Substitutions in a minibinder against an Aeromonas tetratricopeptide repeat protein

Our target was a tetratricopeptide repeat protein from Aeromonas, with this sequence: MEQLQNLKAEGRIEEARQHGLLQLAEHPQDAELHYEVAGLHDNLGREAQAILLYQRAIALGLTGEALRGAWLGLGAPQSSTWRRWRP

The starting minibinder had this sequence: SEEEREREIRELKEAIETLRQMIRDAKGIIAYLKERIADLEAEGSSEALAEARRLKKELKEAKRHLKRTKARLKRVKKELEAAKA

Co-folded model of the target and the binder:
Amino acid sequence: MEQLQNLKAEGRIEEARQHGLLQLAEHPQDAELHYEVAGLHDNLGREAQAILLYQRAIALGLTGEALRGAWLGLGAPQSSTWRRWRP
Amino acid sequence: SEEEREREIRELKEAIETLRQMIRDAKGIIAYLKERIADLEAEGSSEALAEARRLKKELKEAKRHLKRTKARLKRVKKELEAAKA
Repeated sequence: MEQLQNLKAEGRIEEARQHGLLQLAEHPQDAELHYEVAGLHDNLGREAQAILLYQRAIALGLTGEALRGAWLGLGAPQSSTWRRWRP
Repeated sequence: SEEEREREIRELKEAIETLRQMIRDAKGIIAYLKERIADLEAEGSSEALAEARRLKKELKEAKRHLKRTKARLKRVKKELEAAKA
């Protein structure tokens, strides 16, 4: 997380993406890490990978503001009906 | 590298299946909303009509999501074909 945040802060998004993927390999059940790496892919226009990572973050039990961000990244409505259909 | 290309193809295929499921889910929600709205309008009470109006807003959002998701699927399919070439 520390090295990832440093690269992000310096605007080195492709390097942050590659570092994040290495971290995911070491922590494959980390929901928040999936969400962070999804955002990096999204920023770089890597749409397919971003979608997979957002969905996996949600499936791993993402909560709070990160969960809302993942749903926004997937383009899902924030209405009450959609919340009842989603976990 | 060749390994990286093979991983990209697998990811694109997985994203296509994810997008297809999202489309199925959106269609289910849209069908539910249409039926619920019709029932509420048939009841006709002021409370039912107010709820129907709220659900019509949700229906618009669900339709926009469906349209966007279909467009994403089309783009990802193009990416897959390009990666296979």

Every structure and change in binding here was predicted by a computational model, and none was measured.

We begin with the binder substitutions A62V and H65R, both in its second helix. A62 had rested against target W82, while H65 had hydrogen-bonded to the backbone of target G75 and touched A76, P77 and W82. The pair was predicted to weaken binding greatly. No reliable complex emerged, so we can only suspect that branched valine or long, charged arginine fitted poorly near this target loop.

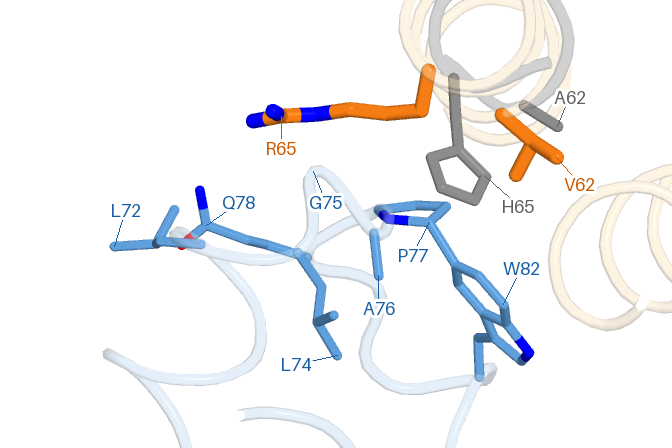
Binder H65R and A62V are shown near target G75, A76, P77 and W82, with old side chains gray, new ones orange and target residues blue. Here and below, any dashes link polar atoms that lie close in one sampled model; the text counts only contacts that most of the models share.

The next variant combined E14Q, in the first helix, with H65Q. E14 had touched target L52 and formed a salt bridge with target R56, and H65 had lain along the loop. Predicted binding weakened, and the binder's placement was uncertain. Neutral glutamine cannot form that salt bridge, but either substitution could have been responsible.

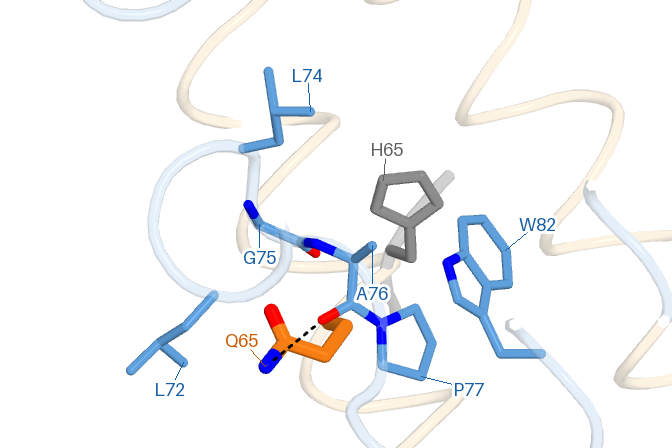
Binder H65Q is shown beside target G75, A76, P77 and W82.

Then came Y32F and E58N. Binder Y32 had leaned on target T81 and W85, while E58 had touched target S79 and hydrogen-bonded to T81. The model predicted much weaker binding and gave no dependable arrangement. Removing the tyrosine hydroxyl, or shortening and neutralizing the glutamate, may have disturbed the polar contacts around target T81.

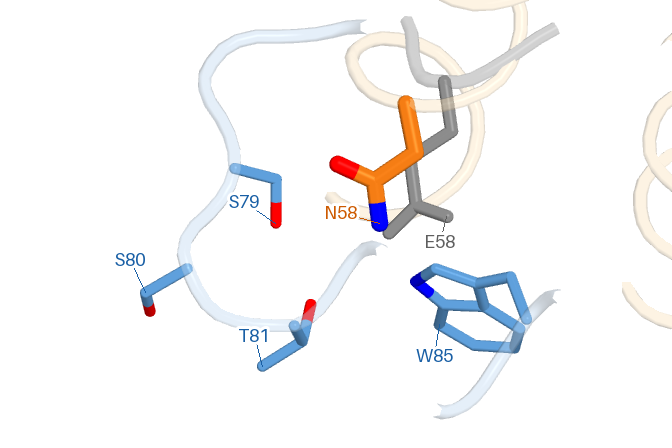
Binder E58N is shown with target S79, S80, T81 and W85.

A15W and M22L both changed the first helix, where A15 had sat against target A48 and L52, and M22 against target L74. Binding was predicted to weaken sharply. There was no trustworthy structure to inspect, though tryptophan plausibly needed more room than the alanine site offered.

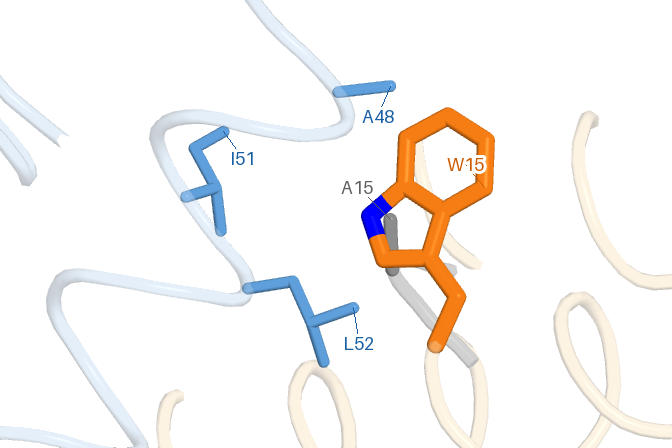
Binder A15W is shown facing target A48, I51 and L52.

Now consider I29M with R72E. Binder I29 had contacted target W82 and W85. R72 had formed a salt bridge with target E47, touched I51 and hydrogen-bonded to the backbone of G73 and L74. This variant was predicted to weaken binding. M29 kept both tryptophan contacts and added target T81, but E72 lost the hydrogen bonds and put a negative charge beside target E47. That repulsion made the charge reversal the likelier cause.

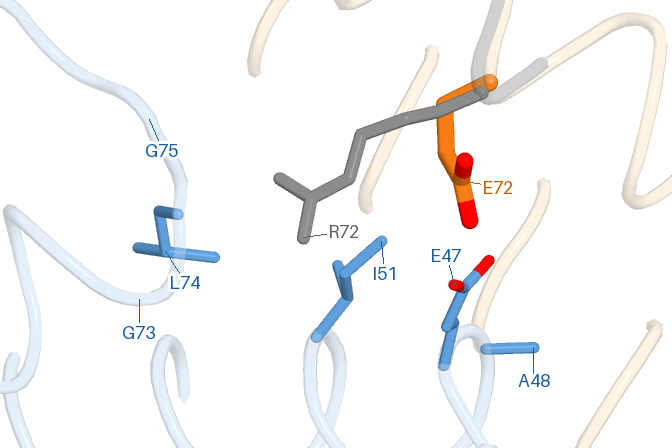
Binder R72E is shown near target E47, I51, G73 and L74.

Another variant carried E11D, M22K and R72D. Binder E11 had hydrogen-bonded to target Q49 and touched L52, M22 had met target L74, and R72 had paired with target E47. Much weaker binding was predicted, with no well-defined complex. An acid facing an acid, or a lysine facing a leucine, could each have been costly.

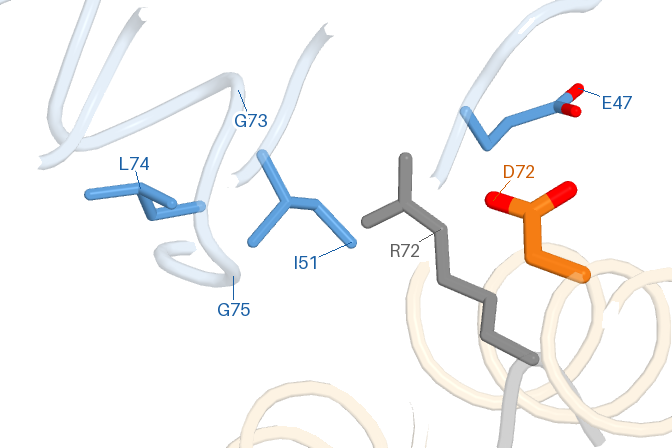
Binder R72D is shown with target E47, I51, G73 and L74.

Still on the starting sequence, we come to T18I and D25L. Binder T18 had touched target I51 and Q55, whereas D25 had no consistent partner. Together they were predicted to strengthen binding, and this became the working design. I18 kept the threonine's neighbors, L25 reached target W82, and binder M22 gained target W71 and A76, although some contacts disappeared, including the salt bridge from binder E14. Better nonpolar packing along the first helix was a plausible explanation.

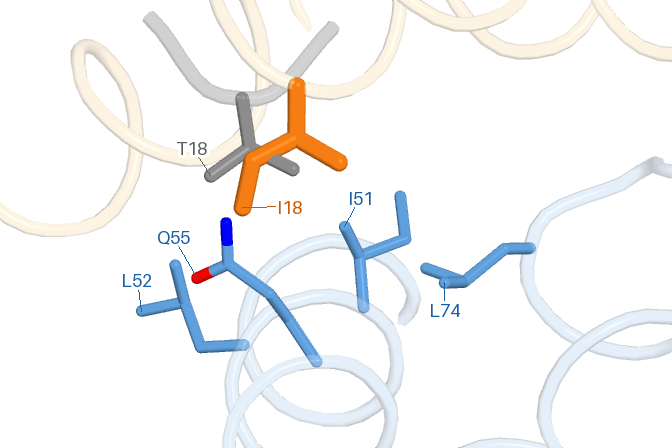
Binder T18I is shown among target I51, L52, Q55 and L74.

On that background came I18A, V76L and E79D. Binder I18 had lain against target I51 and Q55, V76 had only grazed target E47 and A48, and E79 had made no lasting contact. Predicted binding weakened greatly, and the binder could not be placed reliably. Trimming isoleucine to alanine may have removed useful packing, though the other substitutions could have contributed.

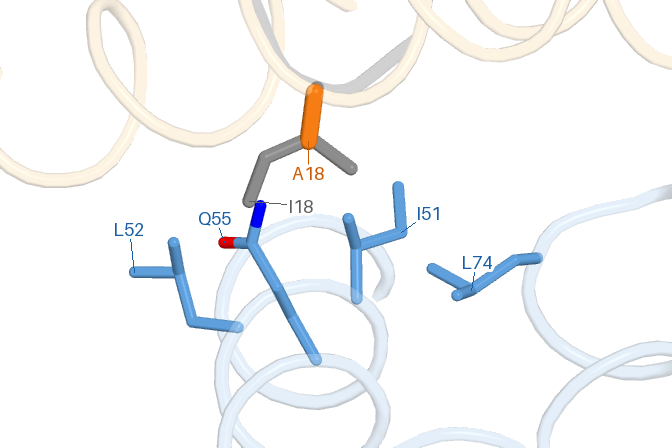
Binder I18A is shown near target I51, L52 and Q55.

A15K and E58D changed one site on each helix. Binder A15 had nestled against target A48 and I51, and E58 had touched target S79 and hydrogen-bonded to S80 and T81. These were predicted to weaken binding severely, and the geometry was left unresolved. Lysine may have crowded a small nonpolar site, or the shorter aspartate may have fallen short of its partners.

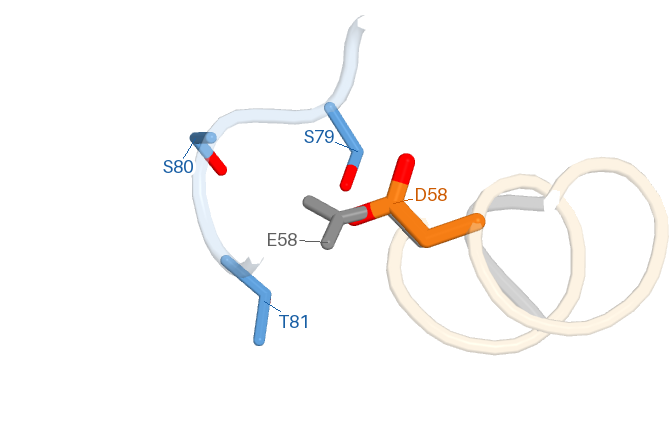
Binder E58D is overlaid on the working design's pose beside target S79, S80 and T81.

Next were M22F, H65F and V76N. Binder M22 had contacted target W71, L74 and A76, H65 had covered target G75 through P77, and V76 had brushed target E47 and A48. The prediction was far weaker binding, without a credible bound structure. Perhaps rigid phenylalanine could not follow methionine's contour, or could not stand in for a polar side chain beside the loop backbone.

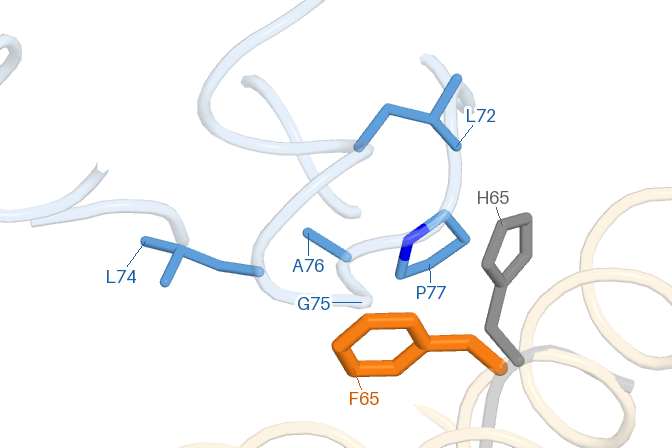
Binder H65F is overlaid on the working design's pose near target G75, A76 and P77.

Now take I29F with R68W. Binder I29 had rested on target W82 and W85, while R68 had no regular contact. The pair was predicted to strengthen binding greatly, and both entered the working design. F29 touched target P77 and T81 as well as both tryptophans, and binder L25 gained target W85. Aromatic rings pack well against proline and tryptophan, which suggested a role for F29. W68 found no steady partner, but its contribution was not tested separately.

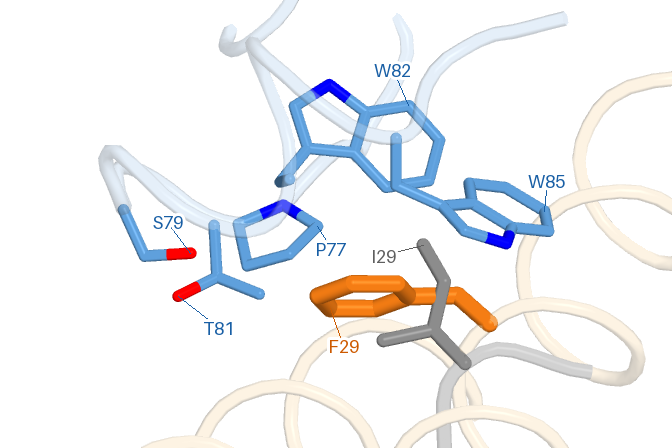
Binder I29F is shown among target P77, T81, W82 and W85.

The following variant joined I18A to L25D. Binder I18 had touched target I51, L52 and Q55, and L25 had touched target W82, W85 and P87. Binding was predicted to weaken. A18 hardly reached the target, D25 retained only target P87, and binder A15 and M22 lost contacts too. Thinner hydrophobic packing was the likely reason.

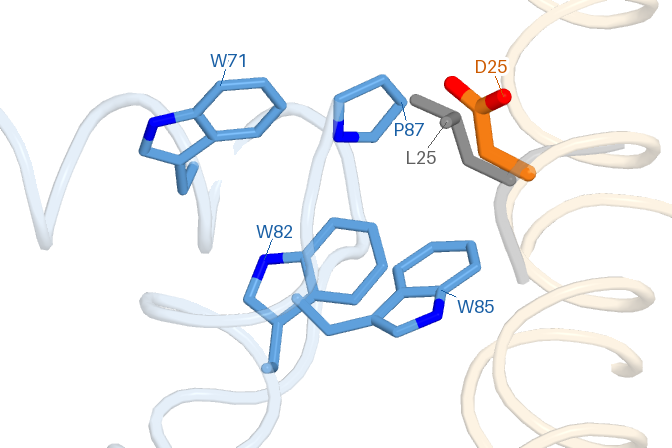
Binder L25D is shown with target W71, W82, W85 and P87.

L25D was also paired with E14R. Binder E14 had touched target L52, and L25 had lain by the tryptophans and P87 of the target. Predicted binding was essentially unchanged, so the working design stayed. R14 still met target L52, and D25 touched target W82. Position 25 thus seemed tolerant, pointing to I18A as the main liability in the previous variant.

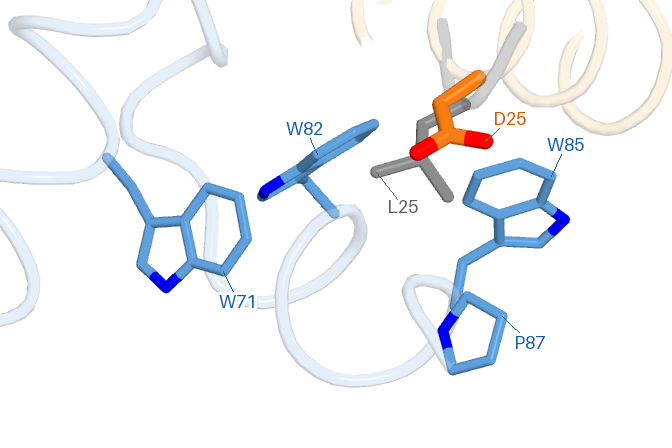
Binder L25D is shown beside target W82, W85 and P87.

Then L25D was combined with F29Y, whose phenylalanine had contacted target P77, T81, W82 and W85. The model predicted about the same binding, and neither substitution was kept. Y29 preserved those contacts and hydrogen-bonded to target S79 and the W82 backbone, while D25 touched only target P87. The new bonds may merely have offset lost packing or the cost of taking a hydroxyl out of water.

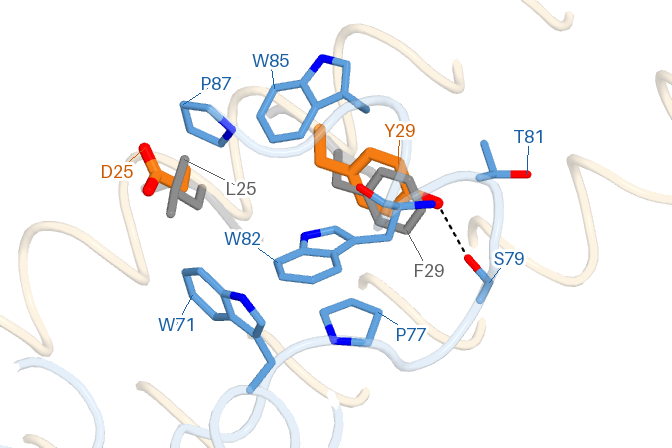
Binder F29Y and L25D are shown near target P77, S79, W82, W85 and P87.

E61Q, A62L and R75W all lay in the second helix. Binder E61 had touched target P77 and hydrogen-bonded to the Q78 backbone, A62 no longer had a consistent partner, and R75 had formed a salt bridge with target E47. They were predicted to weaken binding substantially. No reliable placement resulted, but losing the charge pair or adding bulk at position 62 could have mattered.

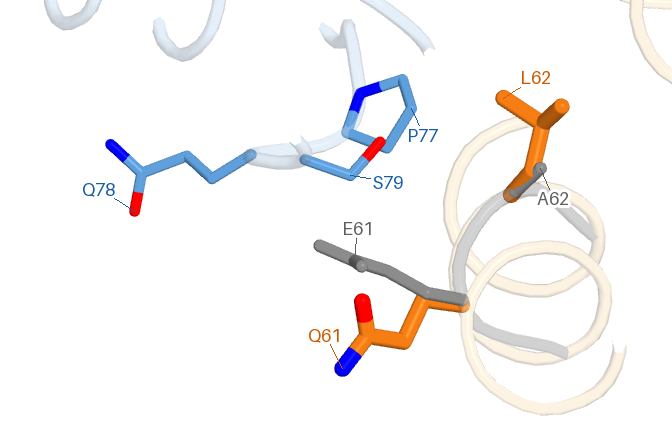
Binder E61Q and A62L are overlaid on the working design's pose beside target P77, Q78 and S79.

Consider next G28I and H65W. Binder G28 had just skimmed target W85, and H65 had lain along target G75 through P77, hydrogen-bonding to the G75 backbone. Predicted binding became much weaker. I28 met target W85, and W65 added target W82 while its hydrogen bond moved to the target's L74 backbone. However, binder E61 lost its bond to target Q78, and R72 lost a salt bridge with target D42. The added bulk may have displaced these polar anchors.

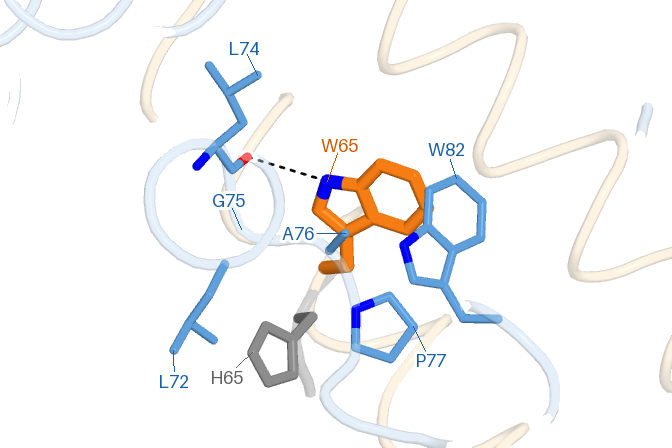
Binder H65W is shown with target L74, G75, A76, P77 and W82.

Another variant introduced A15I and R72I. Binder A15 had touched target A48 and I51, while R72 had paired with target D42 and E47, touched I51 and hydrogen-bonded to the G73 backbone. A large weakening of binding was predicted. I15 contacted target A48 and L52, and I72 scarcely reached target I51. Isoleucine could replace none of arginine's polar bonds, a likely cost, although crowding at position 15 remained possible.

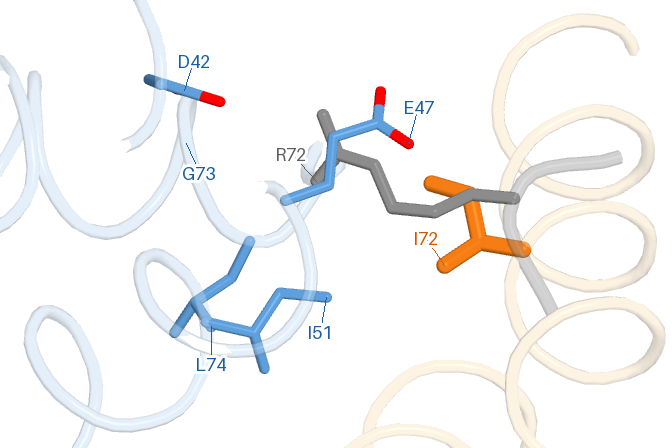
Binder R72I is shown near target D42, E47, I51 and G73.

E11L, A26I and H65Q came together. Binder E11 had touched target L52, A26 had lacked a stable contact, and H65 had bonded to the backbone of target G75. This combination was predicted to strengthen binding and became the working design. L11 spread across target A48, Q49 and L52, I26 lightly brushed the loop, and Q65 preserved histidine's contacts. Binder T69 also gained a hydrogen bond to the target's G75 backbone. Broader packing with the loop bonds intact may explain the gain, though no substitution was isolated. Glutamine at 65, earlier part of a losing pair, was evidently acceptable here.

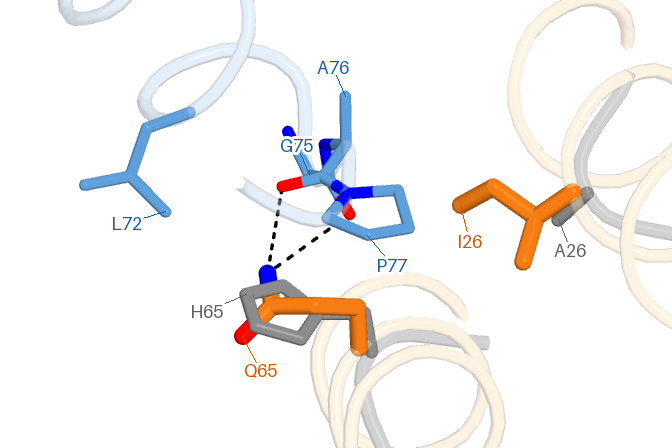
Binder H65Q and A26I are shown beside target G75, A76 and P77.

The best design overall carried E11L, T18I, D25L, A26I, I29F, H65Q and R68W, and was predicted to bind far more strongly than the start. Here is its sequence: SEEEREREIRLLKEAIEILRQMIRLIKGFIAYLKERIADLEAEGSSEALAEARRLKKELKEAKRQLKWTKARLKRVKKELEAAKA

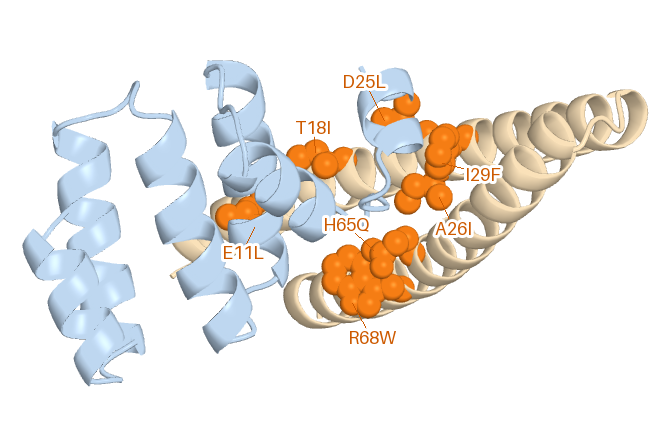
The whole final complex is shown with the target pale blue, the binder pale orange and the side chains that differ from the start as orange spheres.

So what did this target want? Along the binder's first helix, the predictions favored a nonpolar face: leucine at 11, a small alanine at 15 and isoleucine at 18 against target A48, I51 and L52, then methionine at 22 by target W71 and L74. They favored an aromatic ring at 29 among target P77, W82 and W85. Binder positions 14 and 25 seemed more forgiving.

Along the second helix, the predictions favored polar partners: glutamates at 58 and 61 for target Q78 through T81, histidine or glutamine at 65 for the target's G75 backbone, and arginines at 72 and 75 for the acidic patch around target E47. Because substitutions always came in groups, these preferences remain inferences. With that caution, the things to avoid were large residues at binder position 15, alanine at 18, shorter side chains at 58, phenylalanine, tryptophan or arginine at 65, and any loss of the positive charges facing target E47.